# Side-chain requirements of a nanobody interface with a MarR family regulator

The site considered here, on a MarR family transcriptional regulator, poses a problem of mixed chemistry. Its helices place small apolar patches among charged and polar side chains, and a neighbouring strand presents backbone groups that need hydrogen-bond partners. A binder has to cover the apolar surface without leaving polar groups buried and unpaired.

Target sequence: MKELKLKRVYLPAAATDGYRILVDRLWPRGLKKEEAAIDLWDKQLAPSTELRKWFAHVPDRFPEFARRYAAELRGNAALAGLAAELGRHEVVTLLFSARDEQHNNAVVLAQVLHDVLAK

Starting nanobody (VHH) sequence: EVQLVESGGGVVQPGGSLRLSCAASGFTIDYNTMYWYRQAAGIERELIASIDVLGIPDYVKSVKGRFTISRDNSENTMYLQMNSLRAEDTGLYYCATYALDPDEQVIPKHWGQGTLVTVSS

Here is the predicted structure of the unmutated complex.
Amino acid sequence: MKELKLKRVYLPAAATDGYRILVDRLWPRGLKKEEAAIDLWDKQLAPSTELRKWFAHVPDRFPEFARRYAAELRGNAALAGLAAELGRHEVVTLLFSARDEQHNNAVVLAQVLHDVLAK
Amino acid sequence: EVQLVESGGGVVQPGGSLRLSCAASGFTIDYNTMYWYRQAAGIERELIASIDVLGIPDYVKSVKGRFTISRDNSENTMYLQMNSLRAEDTGLYYCATYALDPDEQVIPKHWGQGTLVTVSS
């Protein structure tokens, strides 16, 4: 893998996205699966429902969200499998539905995946 | 602009100690895994230590037990304490991180300039 990108899932798919992975637990509202151009929907690594509801996309909560989500990921057996999948592609784009493009689950997941792949 | 600036390199004798610093600007290190790499002459950069957002360190075998990575989020700075230095530890030491570039929606790797550590008698 040469590049890991983040993109709101509602933006049009582009060839430059490479392998497209949806990393939300819930399917994006209003998006048809046959039109989404999603290569993988990885619900197993999404934040727990409890953590997602607590965070509620409140930016002031992002530091604690990041710590709690990183801890959930560290204990999640599926993490190694997703990291291996990333290694099969030159470009991977993590897709998310959140409006805040800087304070969301995909940002935290990308950090953890880079850490796994760096080792 | 994301910037990483290493300092604390120098010349030491075998068995000596050095403390490297990596000062970050343009982002806060709180939500980023931070890395130390080193590069000996004629060799590609190698990862030697990392510290994640939880403060959990990881080390390669060649430095484990001798080097300690740490972070001070209030100073936005990462450290590498290097003890029991050996000649094979000689090289340029770089800090690195993956930080979001919001203009391009990518998480590229950012490098510092490097700080030179020379271990010689």

All structures were predicted, and all binding outcomes were computed from their interfaces rather than measured. Residues are numbered sequentially along each chain, not by an antibody scheme. Each mutant was made from, and compared with, the best design up to that point, termed the working design.

## 1. V53I

Val53, in the binder's CDR2, only grazed the target's Ala66, Arg67 and Ala70. With isoleucine in its place the modelled interface improved, and this mutant became the working design.

Ile53 packed against all three residues, suggesting that its extra carbon filled space above the small alanines. Elsewhere, binder Ser50 gained a hydrogen bond to target Lys119, while binder Thr33 lost its packing on target Asp115.

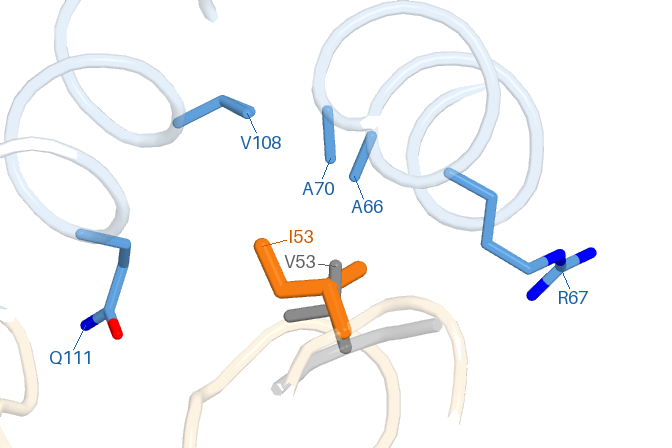
V53I beside target Ala66, Arg67 and Ala70, with the old side chain in gray, the new one in orange and target residues in blue. These views use one predicted model apiece and draw its polar contacts as dashes; the description keeps to bonds found in a majority of the models.

## 2. L54I/I107V

Leu54 of CDR2 lay against target Arg67, Ala70 and Ala71, and Ile107 of CDR3 against target Leu6, Ala110 and His114. Predicted affinity rose, and both mutations were carried forward.

Ile54 touched only the two alanines. Binder Val107 gave up Ala110 but had the backbone hydrogen bonds to target Leu4 and His114 seen at the start. Binder Leu47, Leu100 and Val106 gained packing on target Lys119, Leu6 and Lys5, respectively. The more compact side chains may have let other residues settle closer, although neither mutation can be credited alone.

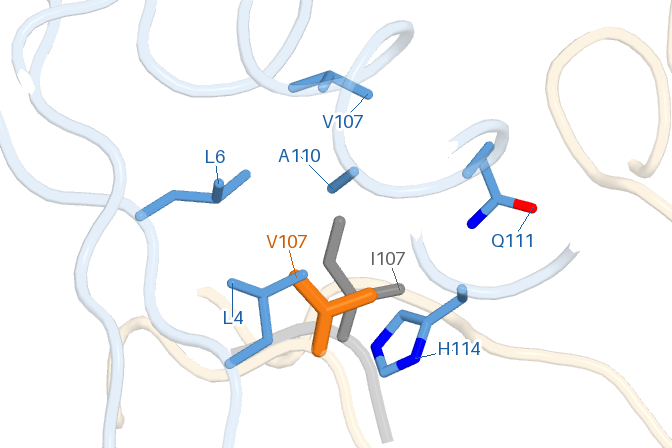
I107V among target Leu4, Leu6, Ala110 and His114.

## 3. Y31V/V106L

Tyr31 of CDR1 covered the target's Phe62, Pro63 and Ala66, while Val106 of CDR3 rested on its Glu3 and Lys5. Predicted affinity was essentially unchanged, and neither mutation was kept.

Both new residues retained the old partners, and binder Val107 picked up target Ala110. An aromatic ring was apparently not essential for reaching the Phe62 patch.

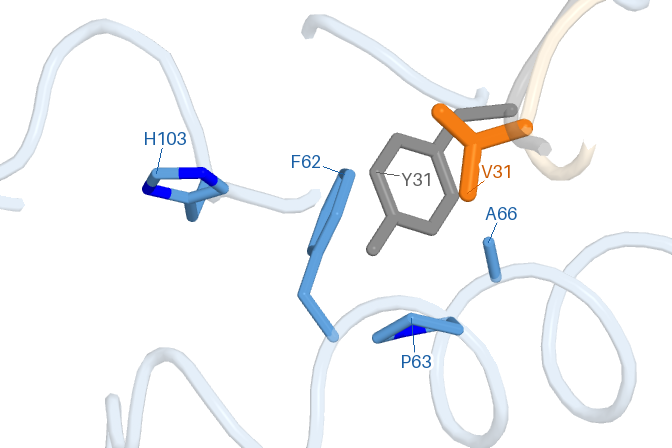
Y31V facing target Phe62, Pro63, Ala66 and His103.

## 4. N32E/Y98F

Asn32 of CDR1 packed on target Gln111. Tyr98 of CDR3 shared a backbone hydrogen bond with that glutamine and leaned on target His114. The modelled interface deteriorated sharply, so the working design stood.

The mutant could not be placed on the target with confidence. A new charge beside Gln111 or the missing tyrosine hydroxyl could have been responsible, but the two effects could not be separated.

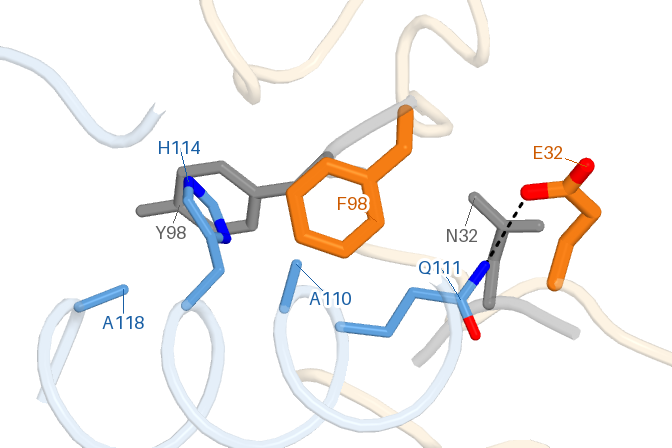
N32E/Y98F with target Ala110, Gln111, His114 and Ala118.

## 5. P102V

Pro102 of CDR3 made marginal contact with Gln102 in a target loop. Valine left the modelled interface about as favorable as before and was not adopted.

It packed more fully on the glutamine. That contact may have been worth little, or may have been offset by the loss of proline's restraint on the binder loop.

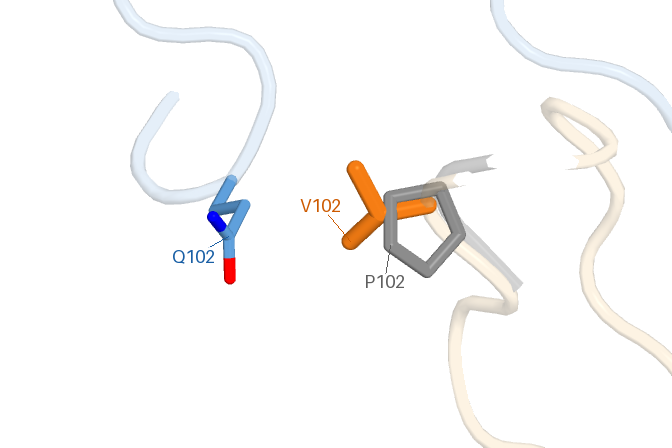
P102V next to target Gln102.

## 6. V107L

The binder's Val107 paired its backbone with target Leu4 and packed on target Leu6 and His114. Predicted affinity fell with leucine, and valine was retained.

Leu107 preserved the backbone hydrogen bonds and the Leu6 contact, but packed on target Ala110 and Gln111 in place of His114. Binder Leu47 also parted from target Lys119. Valine and isoleucine branch at the β-carbon and favor extended backbones, so leucine's shape probably suited this strand pairing less well.

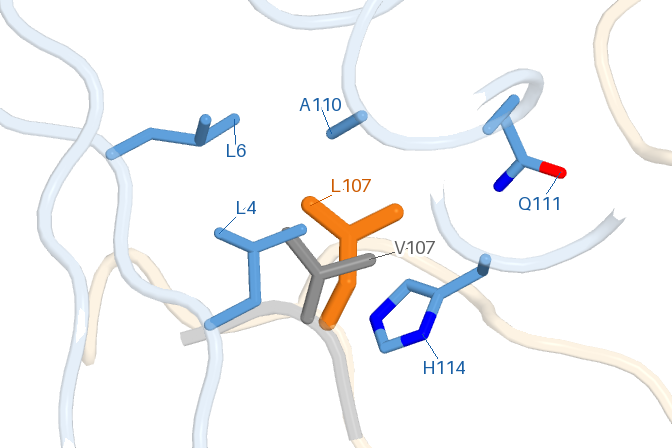
V107L among target Leu4, Leu6, Ala110, Gln111 and His114.

## 7. Y98I/L100I

Within CDR3, Tyr98 engaged target Gln111 and His114, and Leu100 spanned target Leu6 and Gln102. Placing isoleucine at both positions caused a large fall in predicted affinity, and the pair was discarded.

Ile98 still touched His114 but lacked the bond to Gln111. Ile100 left Leu6, making a backbone hydrogen bond to Gln102 and packing on the target's Val107. Several other contacts were exchanged, and binder Asn32 lost Gln111. The new contacts seemingly could not repay the disruption.

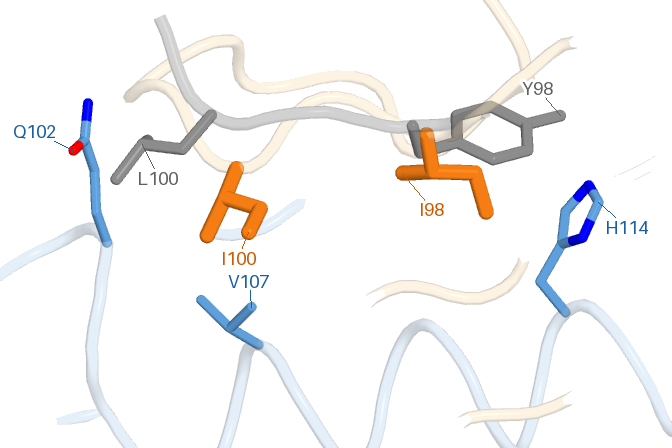
Y98I/L100I near target Gln102, Val107 and His114, with the old binder laid onto the new pose.

## 8. Y31W/Y98V

This mutant replaced two binder tyrosines, Tyr31 on target Phe62, Pro63 and Ala66, and Tyr98 on target Gln111 and His114. The modelled interface deteriorated, and the working design was left as it was.

Trp31 held Phe62 and Pro63 but not Ala66. Val98 packed on both former partners without the backbone hydrogen bond, although binder Asn32 gained a bond to Gln111. Shrinking residue 98 was a plausible cost, but was not tested separately here.

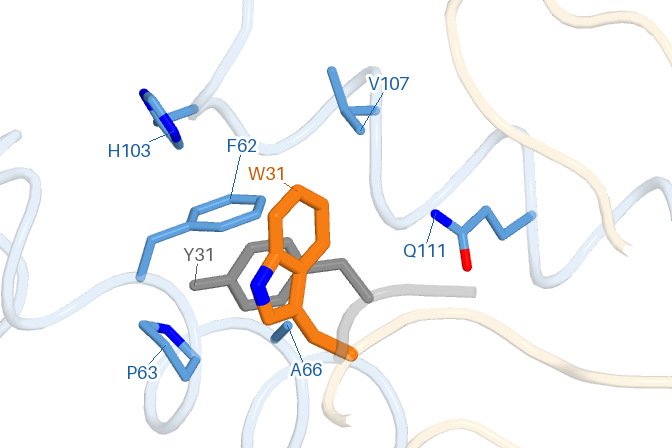
Y31W with target Phe62, Pro63, Ala66 and His103.

## 9. S50Y/L100T

Ser50 of CDR2 was hydrogen-bonded to target Lys119, and binder Leu100 packed on target Leu6 and Gln102. Predicted affinity fell steeply, and both mutations were dropped.

Tyr50 bonded to and packed on Lys119, but Thr100 found no lasting partner. Binder Tyr35 and Leu47 lost packing on target Asp115 and Lys119, respectively, and binder Val107 lost its bond to target His114. Crowding by the tyrosine, lost apolar surface at position 100, or both may explain the result.

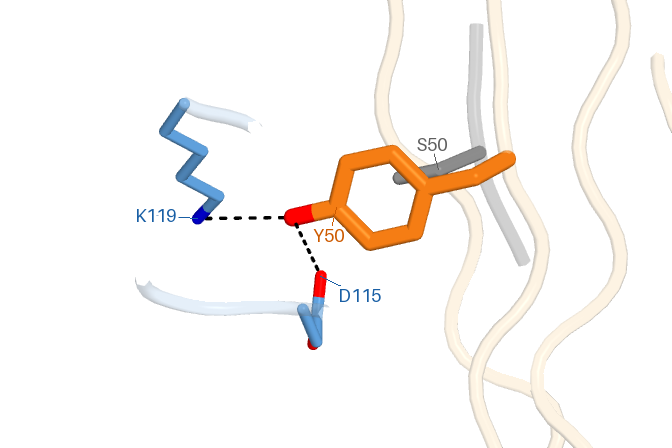
S50Y beside target Asp115 and Lys119.

## 10. Y31W/Q105M

Binder Tyr31 lay on target Phe62, Pro63 and Ala66, whereas Gln105 of CDR3 now made only a main-chain hydrogen bond with target Leu6. The modelled interface improved, and both mutations entered the working design.

Trp31 exchanged Ala66 for target His103. Met105 kept the main-chain bond and added packing on target Leu6, Phe96 and Glu101. A flexible apolar chain plausibly suited the leucine and phenylalanine better than an amide did, but the gain could be assigned only to the pair.

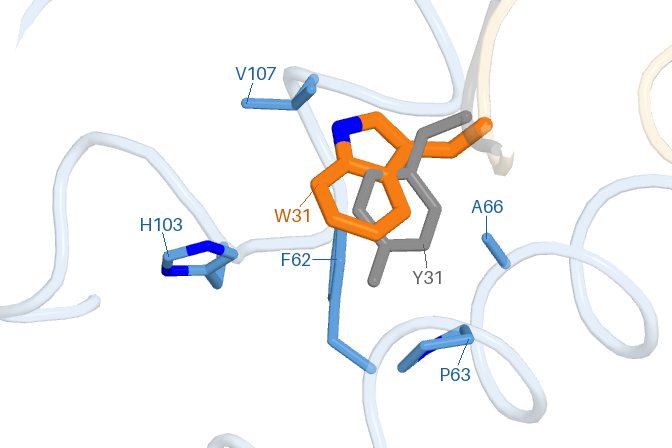
Y31W against target Phe62, Pro63, Ala66, His103 and Val107.

## 11. I54W/Y98Q

The binder's Ile54 covered target Ala70 and Ala71, and its Tyr98 contacted target Gln111 and His114. A large drop in predicted affinity followed their replacement, and the mutant was set aside.

Trp54 additionally reached target Arg74. Gln98 bonded to and packed on His114 but released Gln111, as did binder Asn32 and Thr33, while binder Trp31 lost target His103. The losses around Gln111 probably outweighed the added contacts.

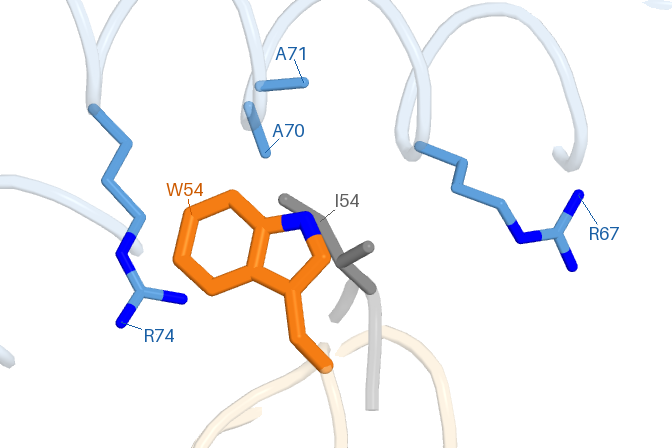
I54W over target Arg67, Ala70, Ala71 and Arg74.

## 12. Y98N

Here binder Tyr98, the partner of target Gln111 and His114, was changed on its own. The modelled interface deteriorated severely, and tyrosine stayed.

No reliable binding arrangement emerged. This single mutation tied the loss directly to position 98, where a short amide presumably could supply neither the reach nor the packing surface of the phenolic ring.

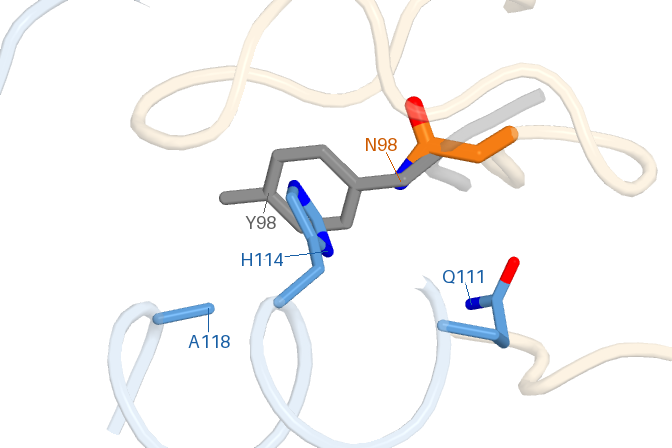
Y98N with target Gln111, His114 and Ala118.

## 13. I56E/Y98H

Ile56 of CDR2 packed along target Arg74, and binder Tyr98 sat against target Gln111 and His114. Predicted affinity fell far below that of the working design, which was retained.

The mutant's placement was too uncertain to assign contacts. Glutamate can in principle pair with arginine, and histidine preserves a ring, but together they evidently did not substitute for the original residues.

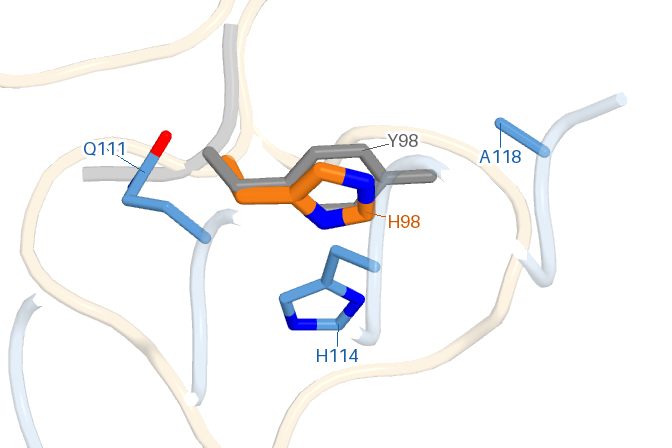
Y98H near target Gln111, His114 and Ala118, with the mutant laid onto the earlier design's pose.

## 14. V106I

Binder Val106 lay across Glu3 and Lys5 of the target strand. Predicted affinity held roughly level with isoleucine, which was not carried forward.

Ile106 touched the same two residues, as leucine had earlier. These long, charged side chains probably offered no pocket for an additional carbon to fill.

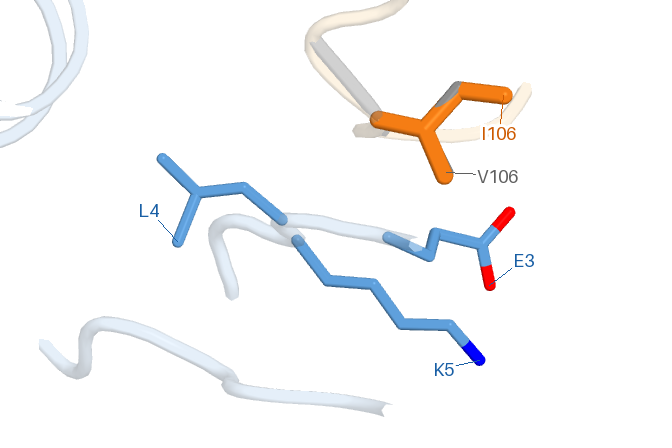
V106I alongside target Glu3, Leu4 and Lys5.

## 15. I54M/Y98T

Binder Ile54 rested on target Ala70 and Ala71, and binder Tyr98 on target Gln111 and His114. Changing both made the modelled interface deteriorate greatly, and neither mutation was kept.

Neither Met54 nor Thr98 maintained contact with the target. The salt bridge from binder Asp52 to target Arg74 disappeared, along with the packing of binder Tyr35 on target Asp115, which suggested a general loss of fit.

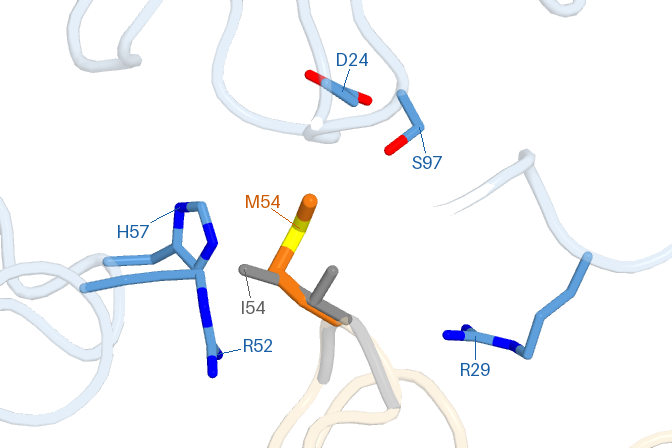
I54M with target Asp24, Arg29, Arg52, His57 and Ser97, the old binder being laid onto the new pose.

## 16. Y35F/V106M

Tyr35 of CDR1 both packed on and hydrogen-bonded to target Asp115, while binder Val106 touched target Glu3 and Lys5. Predicted affinity fell heavily, and the working design stood.

The prediction gave no trustworthy pose. Phenylalanine lacks the hydroxyl needed to bond with a carboxylate, and position 106 had tolerated other apolar residues, so Y35F was the likelier cause. An effect of methionine could not be excluded.

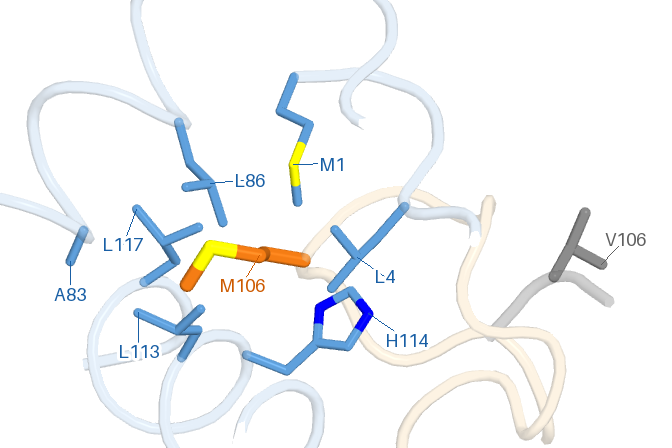
V106M with target Met1, Leu4, Leu113, His114 and Leu117, the mutant being laid onto the earlier design's pose.

## 17. T33V

Thr33 of CDR1 made a backbone hydrogen bond to target Gln111. With valine the modelled interface neither improved nor deteriorated appreciably, and threonine remained.

Val33 kept the bond, which therefore did not appear to need the threonine hydroxyl, and added packing on target Gln111 and Asp115. Binder Asp58 stopped packing on target Lys119, perhaps cancelling that gain.

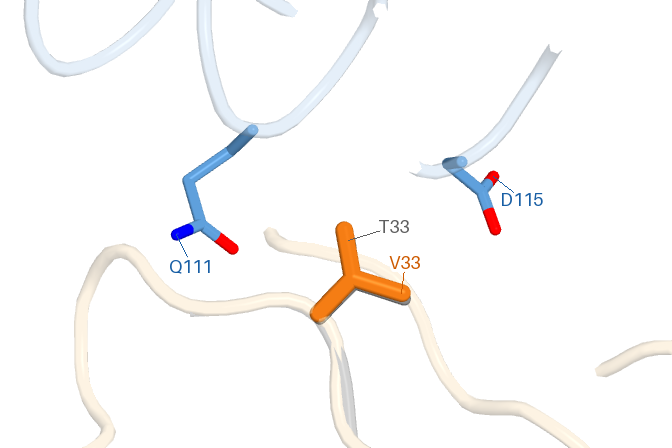
T33V beside target Gln111 and Asp115.

## 18. I56L/Y98L

Leucine replaced both binder Ile56, which packed on target Arg74, and binder Tyr98, which engaged target Gln111 and His114. Predicted affinity fell, and the mutant was not adopted.

The leucines touched the same partners, but residue 98 lost its hydrogen bond and the nanobody shifted. Binder Trp31 and Thr33 formed new bonds to Gln111, whereas binder Ser50 lost its bond to target Lys119 and binder Asp58 its packing there. The altered seating may have favored one region at another's expense.

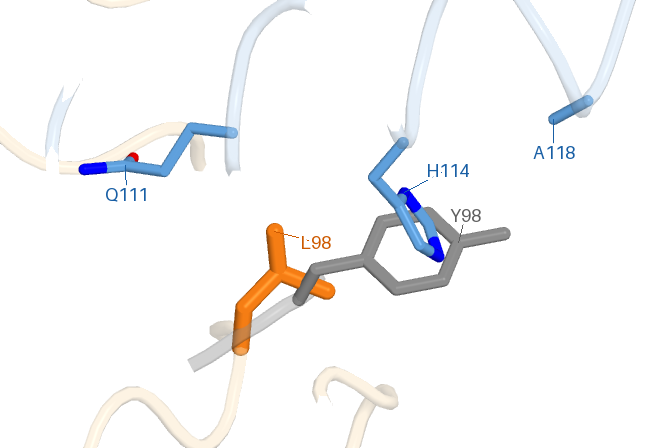
Y98L with target Gln111, His114 and Ala118.

## The resulting design and the preferences of the site

The best design was mutant 10, which carried Y31W/V53I/L54I/Q105M/I107V. Its interface was modelled with confidence, and its predicted affinity lay far above that of the starting nanobody.

Final sequence: EVQLVESGGGVVQPGGSLRLSCAASGFTIDWNTMYWYRQAAGIERELIASIDIIGIPDYVKSVKGRFTISRDNSENTMYLQMNSLRAEDTGLYYCATYALDPDEMVVPKHWGQGTLVTVSS

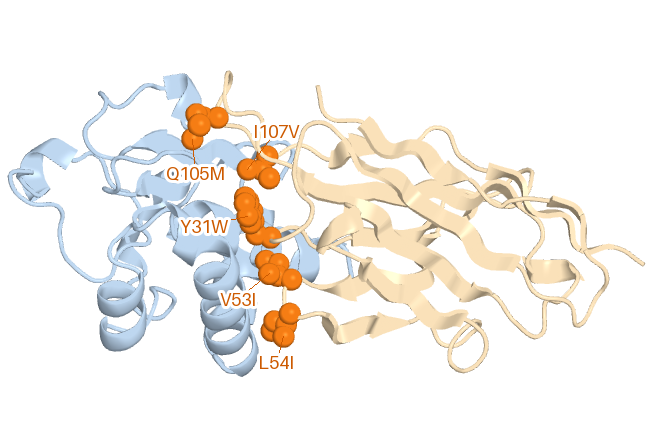
The whole final complex, with the target in pale blue, the binder in pale orange and side chains that differ from the start as orange spheres.

The predictions favor a binder that preserves its contacts around target Gln111, His114 and Asp115. Binder Tyr98 was the clearest requirement: every mutant lacking it fared worse, although only Y98N isolated the position. Binder Asn32, the backbone bond at position 33 and probably the Tyr35 hydroxyl supported this region. Salt bridges from binder Asp52 and Asp58 to target Arg74 and Lys119 flanked it, but neither aspartate was varied.

Around this centre, the predictions favor closely fitted apolar side chains. Isoleucine at binder position 53 suited the alanine-rich helix face, while Ile54 with Val107, and Trp31 with Met105, helped as pairs. Binder residues 105 and 107 also paired their backbones with the target strand. The changes Y31V/V106L, T33V, P102V and V106I were tolerated without benefit. The models argue against replacing Tyr98, against leucine at 107 and, less certainly, against a bulky residue at 50, the loss of Leu100 or removal of the Tyr35 hydroxyl.